The binder covered a largely helical surface of a DUF4406 domain-containing protein from Mucilaginibacter, where nonpolar side chains lay among lysines, an arginine and the exposed backbone of short loops. All structures and effects on binding described here were computed, and none was tested experimentally.

Target sequence: MLKLLTKTRFLIQLTTTLTKSKSQVVYIAGKVTGLPVNEFQAKFAAAKEKLQAQGFSVLNPCDFIAPDEDWKTAMRKATTLLNMADHIYMLPDWRDSAGAILEHRLAVKFGLNTMYE

Starting binder, an 80-residue helical minibinder: MSEEEKEEIRRKRREFREYLLKGGISLFDDEESVEKLAELYKELKEEGDPILIKFAADNLLIIAALNPEFKDKVEKIIKQ

Modelled complex:
């Protein structure tokens, strides 16, 4: 029951983000682990604003994945989000993050276009 | 890869995305999601589009990597 409600909220939020979109969809990837929550949320939010100003629909993982989520669950959600994206946007610190490196490899496998900040 | 090939892959990705949205998106978190993706995989194999088949197979393989309890099930689905 609780897991179903969480899946429903995730799906609703994702659908809402995508239904605003005749535009291309960008997923943001970068370092989270080892950074204060406010610090990594601020840099992802700044990237989101920049990309939205350029006309993209943005999948910011900070909007979908809680900061205290365990790594496997976070990667499950991130993989779902990557399936919905047209582009992956790599923040400068992405090479210092195992999660962002994995997301980059998945994006290449899925045929996403890679953008770098 | 040529721009034409990139555009074809992008077009097929959007088509695959629509399949995922219709069937419920959370393909990695429960057995119901695995079963829905397996059914989609079988439908896509019947239709014969190799790009869409690969997208479905790749997602099933990622499920097996992230969820060991589904590993045997996914391997049997893909091997058929």
């Amino acid at each position: 029951m609780l897991k179903l409600l969480t899946k429903t909220r995730f799906l609703i939020q994702l659908t809402t983000t995508l239904t605003k979109s005749k535009s291309q969809v960008v997923y943001i990837a970068g370092k989270v682990t080892g950074l204060p929550v406010n610090e990594f949320q601020a840099k992802f939010a700044a990237a989101k604003e920049k990309l939205q100003a350029q006309g993209f629909s943005v999948l910011n993982p900070c909007d979908f994945i809680a900061p205290d989520e365990d790594w496997k669950t976070a990667m499950r959600k991130a993989t779902t989000l990557l399936n919905m994206a047209d582009h992956i946007y790599m923040l400068p610190d992405w090479r210092d993050s195992a999660g962002a490196i994995l997301e980059h490899r998945l994006a290449v496998k899925f045929g996403l276009n890679t953008m770098y900040e | 890869m040529s721009e034409e090939e990139k555009e074809e892959i992008r077009r097929k990705r959007r088509e695959f995305r629509e399949y995922l949205l219709k069937g419920g998106i959370s393909l990695f978190d429960d057995e119901e999601s695995v079963e829905k993706l397996a059914e989609l995989y079988k439908e896509l194999k019947e239709e014969g589009d190799p790009i869409l088949i690969k997208f479905a197979a790749d997602n099933l393989l990622i499920i097996a990597a992230l969820n060991p309890e589904f590993k045997d099930k996914v391997e049997k689905i893909i091997k058929q």

Each mutant was compared with the current lead, initially the starting design. Edited positions always belong to the binder, and the residues they touch belong to the target.

The first mutant combined F to S at position 28 with N to H at position 59. Loop residue F28 had grazed target R76 and T80, while N59 in helix 3 hydrogen-bonded to N83. The mutant was predicted to bind worse. It could not be placed reliably on the target, leaving the cause unresolved.

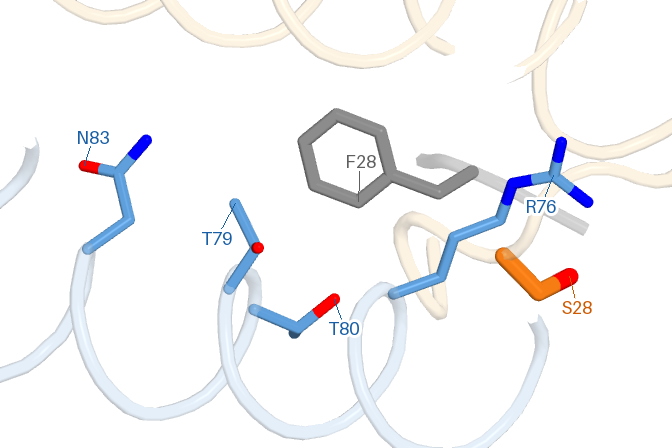
F to S at position 28 near target R76, T80 and N83, with the old side chain gray, the new one orange and target residues blue. In every panel, a dashed line is a polar contact in that particular model; the description keeps to bonds found in a majority of the models.

Next came R to K at position 13 and I to Y at position 25. R13 in helix 1 had hydrogen-bonded to the backbone of target N83 and F110 and rested against F110 and L112; loop residue I25 had no steady partner. Predicted binding was essentially unchanged, and the current lead stayed. K13 bonded to the N83 and A85 backbone, perhaps replacing part of arginine's role, while Y25 only brushed L11.

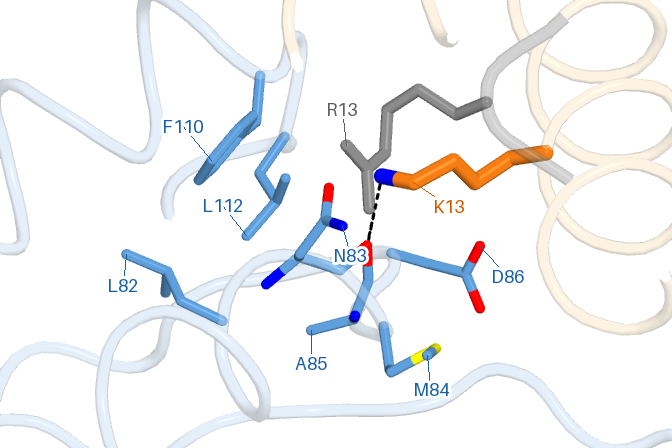
R to K at position 13, with target N83, A85, F110 and L112.

The loop after helix 1 received L to M at position 27 and D to P at position 29. L27 had skimmed target T80, and the D29 backbone hydrogen-bonded to K3. The modelled interaction stayed about as strong, and neither edit was kept. M27 lay against T79 and T80, with a backbone hydrogen bond to the latter, and P29 met R76. These gains may have merely offset the lost bond.

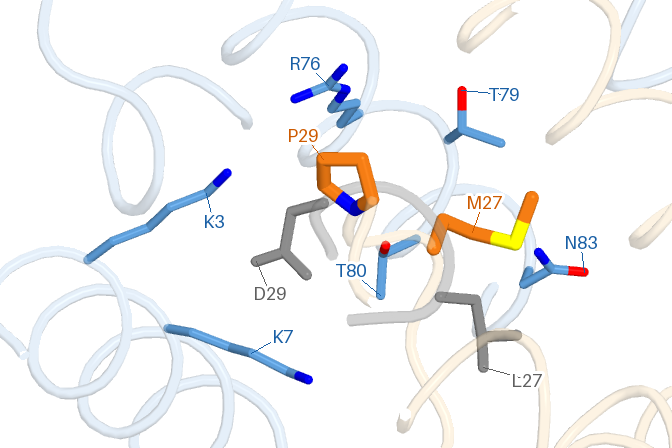
L to M at position 27 and D to P at position 29, with target K3, R76, T79 and T80.

Another mutant carried L to F at position 21, S to D at position 33 and F to T at position 55, in helices 1, 2 and 3. L21 had contacted target L18 and M84, S33 hydrogen-bonded to K7, and F55 grazed F110. The modelled interface deteriorated, although F21 also reached L14 and D33 formed a salt bridge with K7. Losing the contact at position 55, and that of binder L20 with target N83, may have outweighed those additions.

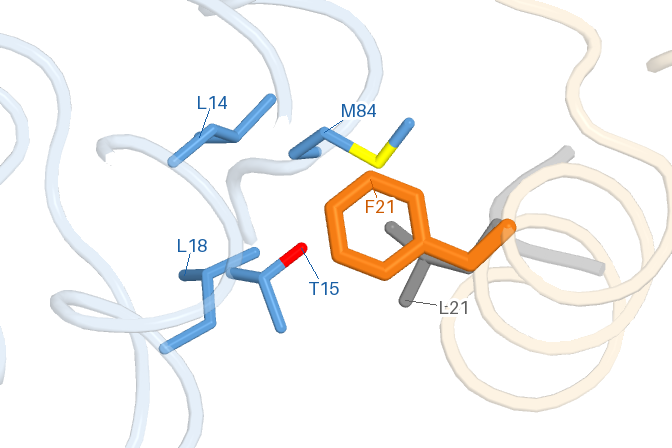
L to F at position 21, with target L14, L18 and M84.

Helix 1 then received F to I at position 16, R to Q at position 17 and L to P at position 20. F16 had brushed target N83, R17 engaged M84 and formed a salt bridge with D86, and L20 rested on N83 and M84. This was expected to be a much weaker binder, with no dependable placement. Proline probably disrupted the helix, and glutamine lacks the charge to pair with D86.

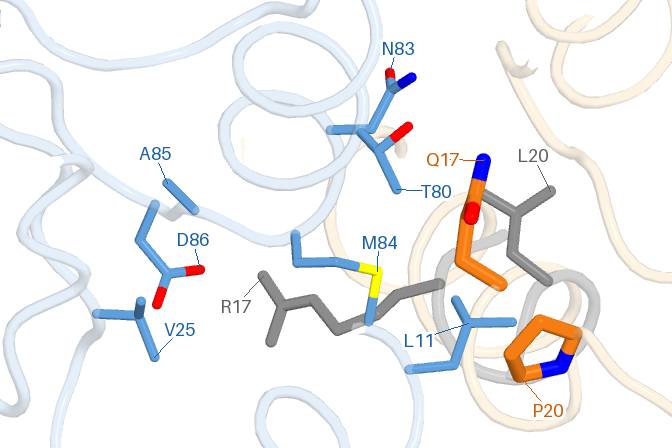
R to Q at position 17 and L to P at position 20, with target N83, M84 and D86.

L to I at position 21 was joined by S to W at position 26 and N to Y at position 59. L21 had touched target L18 and M84, loop residue S26 met K7, and N59 bonded to N83. The mutant was predicted to bind worse. W26 covered L11, L14 and M84, but I21 scarcely reached L18, and Y59 met N83 without a hydrogen bond. The added bulk apparently did not repay those losses.

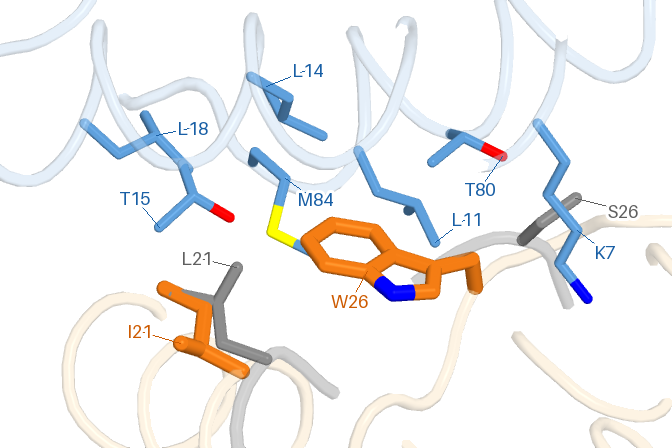
S to W at position 26 and L to I at position 21, with target L11, L14, L18 and M84.

F to S at position 16 and F to L at position 28 replaced rings that had lightly touched target N83, and R76 and T80, respectively. The modelled interaction got much weaker, and no trustworthy arrangement emerged. Such faint contacts hardly explain this; the rings may have supported the binder's own fold.

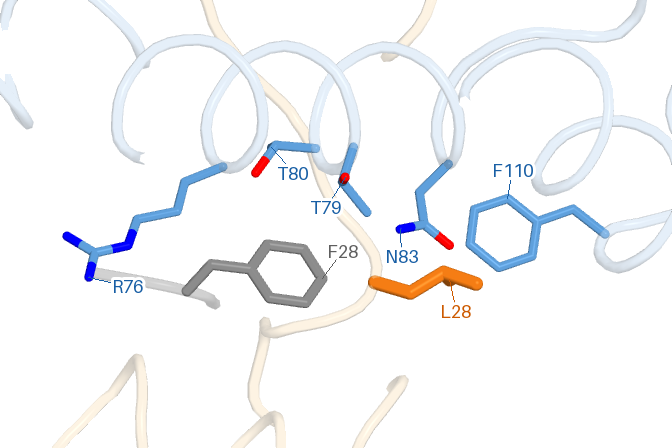
F to L at position 28, overlaid on the earlier design's pose, with target R76, T79 and T80.

F to R at position 16 came with D to E at position 29, at residues that had skimmed target N83 and made a backbone bond to K3. The edits were predicted to destabilize the complex, whose geometry became uncertain. A charge at position 16 was the more drastic change, though either edit could have been responsible.

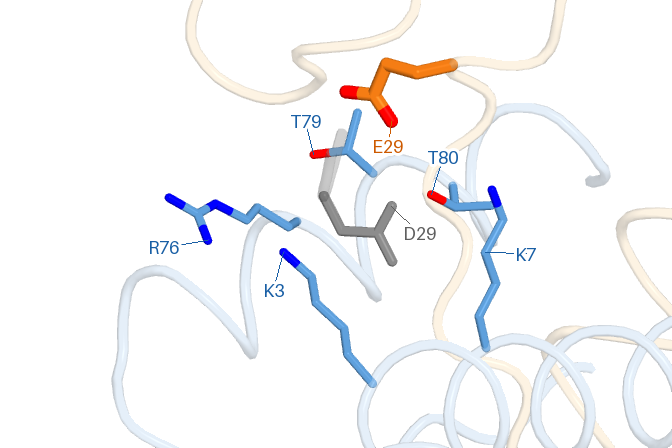
D to E at position 29, overlaid on the earlier design's pose, with target K3, K7 and R76.

The next mutant paired D to E at position 58 with N to E at position 67. D58 in helix 3 had formed a salt bridge with target K109, and N67 in the following loop hydrogen-bonded to R76. The modelled interface improved, making this the current lead. E58 kept its bridge and also reached F110, as binder F55 and N59 settled against that ring. E67 formed salt bridges with K72 and R76. Longer reach and a negative charge beside this basic patch plausibly helped.

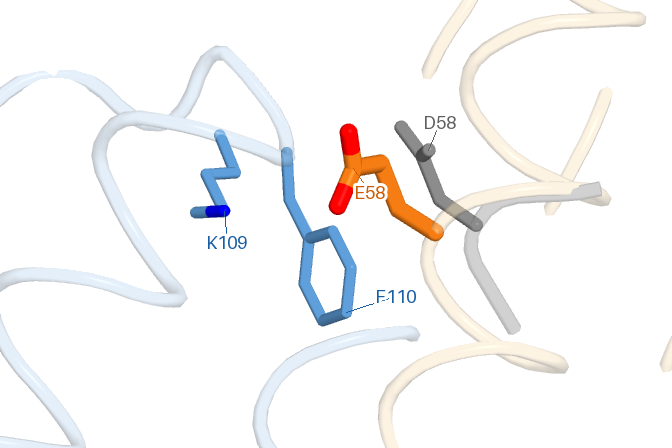
D to E at position 58, with target K109 and F110.

Helix 1 next took I to V at position 9, R to S at position 14 and F to L at position 16. I9 had rested on target G111, R14 paired with D86, and F16 grazed N83. The mutant was predicted to bind far worse and could not be positioned with confidence. A lost salt bridge and reduced packing were possible causes.

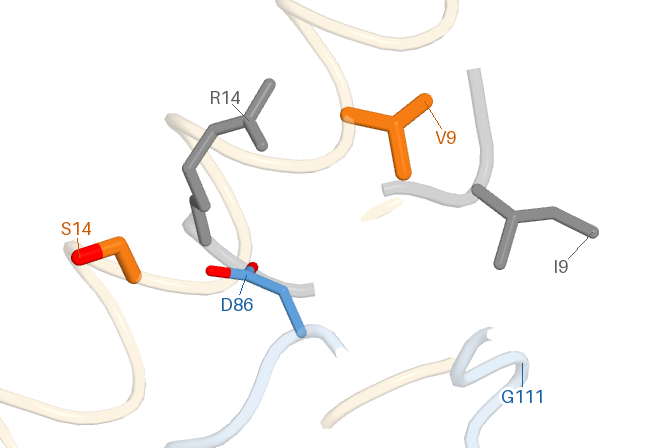
R to S at position 14 and I to V at position 9, with target D86 and G111.

I to N at position 9 and L to A at position 66, in helix 3, changed residues lying against target G111 and M75. The modelled interaction got weaker. N9 added hydrogen bonds to the F110 and G111 backbone, but A66 only brushed K72, and binder E58 and N59 lost contact with F110. The new bonds seemingly could not replace the lost packing.

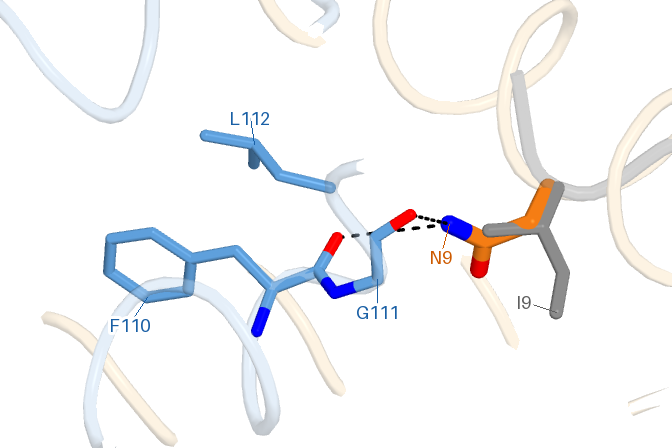
I to N at position 9, with target F110, G111 and L112.

Then came F to T at position 28, L to K at position 61 and I to V at position 62. F28 now touched target T79 and made a backbone bond to R76. In helix 3, L61 had no steady partner, and I62 contacted T79, L106 and F110. This was expected to be a much stronger binder and became the current lead. T28 lay against F10 and K77, K61 stayed free, and V62 kept T79 and L106, while binder R13 gained contacts with A85 and G111. Smaller side chains may have allowed closer seating, but no single edit could be credited.

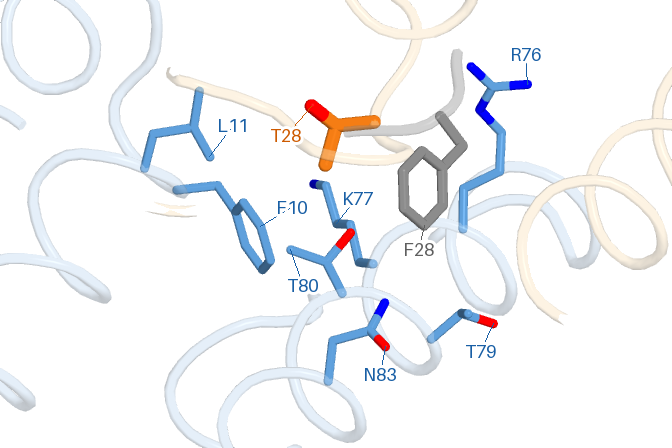
F to T at position 28, with target F10, R76, K77 and T79.

Another mutant combined E to D at position 58, E to N at position 67 and F to L at position 70. E58 had touched target K109 and F110, E67 paired with K72 and R76, and F70 in helix 4 had no steady partner. The modelled interface deteriorated sharply. D58 paired with K109 but missed F110, and N67 offered hydrogen bonds in place of salt bridges. This supported the value of the glutamates, although L70 might also have disturbed the fold.

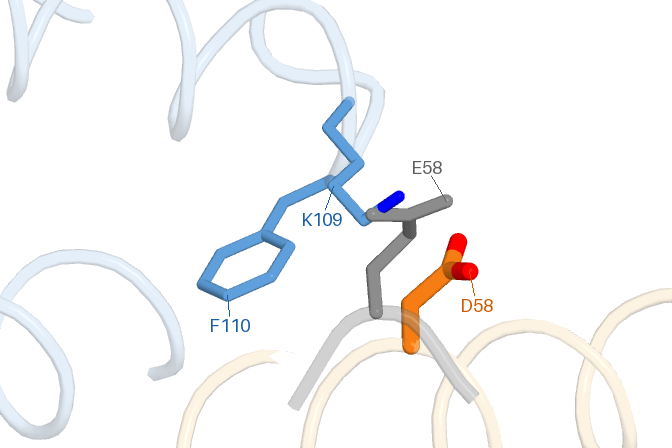
E to D at position 58, with target K109 and F110.

F to H at position 16 accompanied T to F at position 28. F16 had skimmed target N83, and T28 met F10 and K77. The pair was predicted to destabilize the complex greatly, leaving no reliable placement. Every mutant altering F16 had lost its placement, suggesting a structural role, though that position was never edited alone.

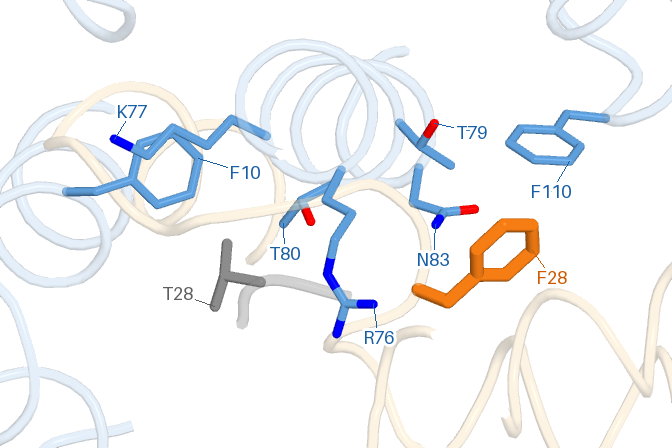
T to F at position 28, overlaid on the earlier design's pose, with target F10, R76 and K77.

Helix 2 received D to P at position 30 and E to K at position 39. D30 had grazed target K7 and R76, and E39 had no steady partner. The mutant was predicted to bind better and became the current lead. P30 rested against R76, while K39 made no lasting contact. Proline often suits the start of a helix and may have steadied this one against the target.

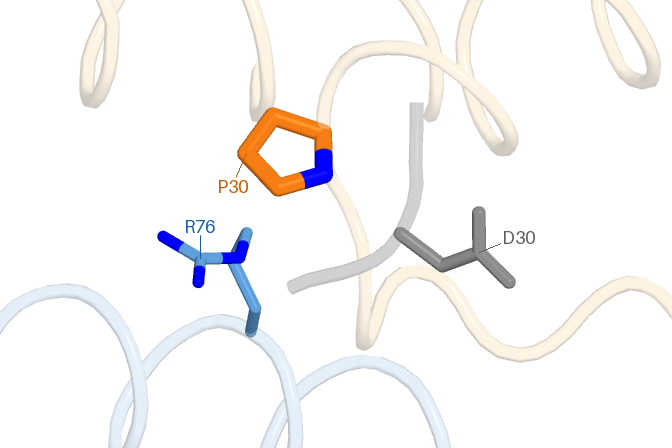
D to P at position 30, with the old binder overlaid on the new pose beside target R76.

R to Y at position 13 came with L to M at position 20 and S to N at position 26. R13 now bonded to the backbone of target L82, N83, A85 and F110, L20 covered N83 and M84, and S26 brushed L11 and T80. The modelled interaction got far weaker. Of those bonds, Y13 kept only the one to N83; M20 scarcely reached N83, and N26 behaved like serine. Tyrosine probably could not match arginine's spread of hydrogen-bond donors.

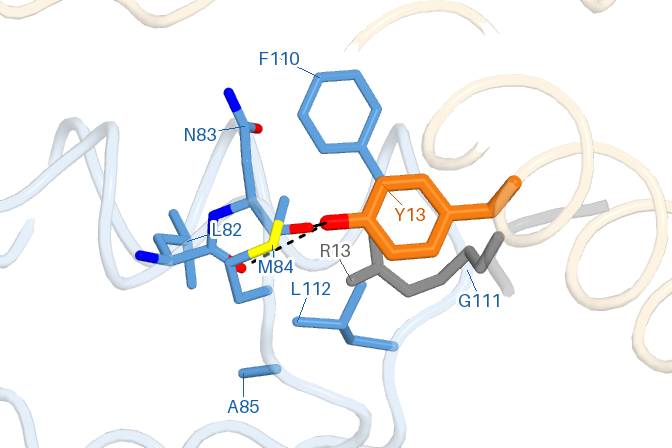
R to Y at position 13, with target L82, N83, A85 and F110.

K to L at position 61 and E to D at position 67 followed. K61 had no steady partner, and E67 paired with target R76. Predicted binding stayed about the same, and the current lead was retained. L61 remained free and D67 kept the salt bridge, suggesting that charge mattered more than length at position 67.

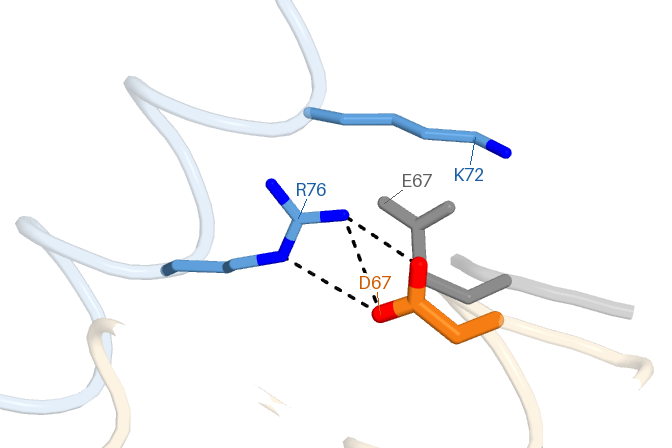
E to D at position 67, with target K72 and R76.

Helix 3 took F to H at position 55 and L to V at position 66. F55 had lain against target F110, while L66 covered W71 and M75 and made a backbone bond to K72. This was expected to be a much weaker binder. H55 bonded to the F110 backbone instead, and V66 touched K72 and M75 but missed W71. Reduced nonpolar coverage was a likely cause.

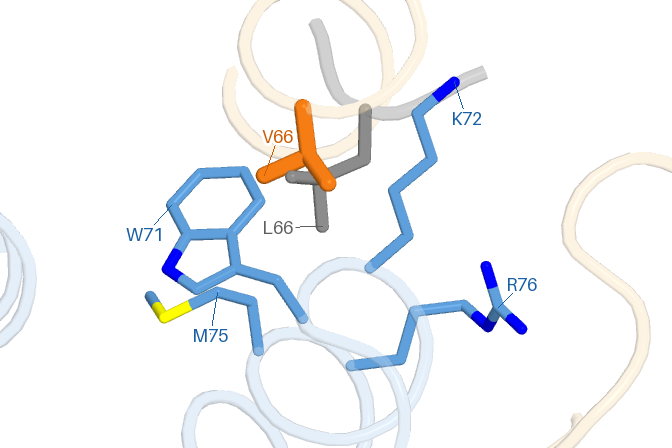
L to V at position 66, with target W71, K72 and M75.

P to T at position 30 was combined with E to M at position 32 and I to V at position 63. P30 had rested on target R76, I63 grazed it, and E32 had no steady partner. The modelled interface deteriorated. T30 only skimmed R76, M32 and V63 made no lasting contact, and binder T28 lost its backbone bond to R76, suggesting a looser hold on that arginine.

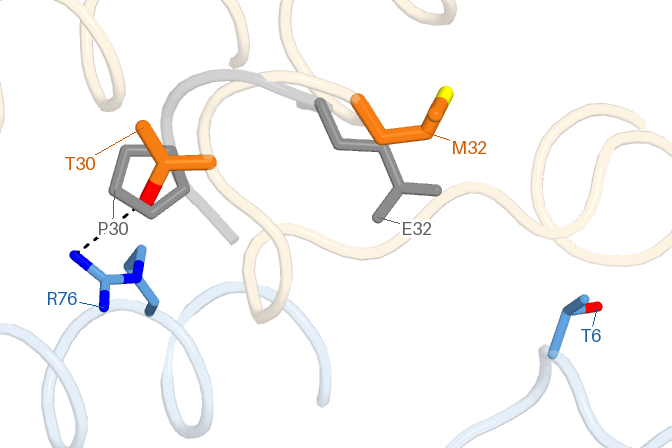
P to T at position 30 and E to M at position 32, with target T6 and R76.

The best design carried T28, P30, K39, E58, K61, V62 and E67, and was predicted to bind far better than the start, with a confidently modelled interface.

Final binder: MSEEEKEEIRRKRREFREYLLKGGISLTDPEESVEKLAKLYKELKEEGDPILIKFAAENLKVIAALEPEFKDKVEKIIKQ

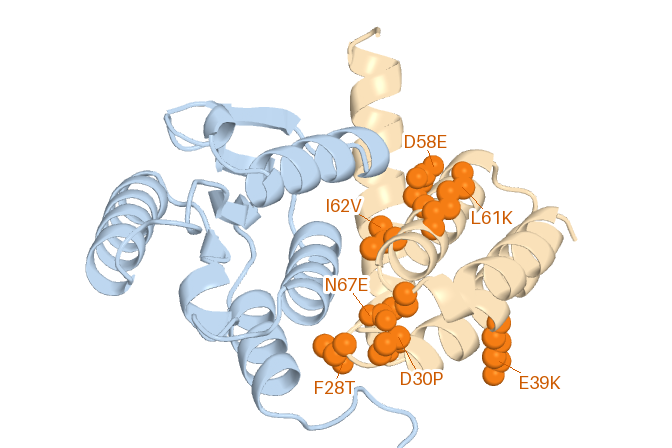
The final complex, with the target pale blue, the binder pale orange and side chains that differ from the start as orange spheres.

Against this target, the predictions favored a binder with arginine at position 13 to engage the target backbone, beside R17 and L20 over target M84. They favored large nonpolar residues at positions 55 and 66, against target F110 and against W71 and M75, with glutamate at position 58 by K109, asparagine at position 59 by N83, and an acid at position 67 by R76. Compact binder residues T28, P30 and V62 were also favored, though each arrived with other edits. Changes to avoid, likewise judged only in combination, included replacing binder F16, putting proline within helix 1, shortening L66 and trading nonpolar packing for hydrogen bonds.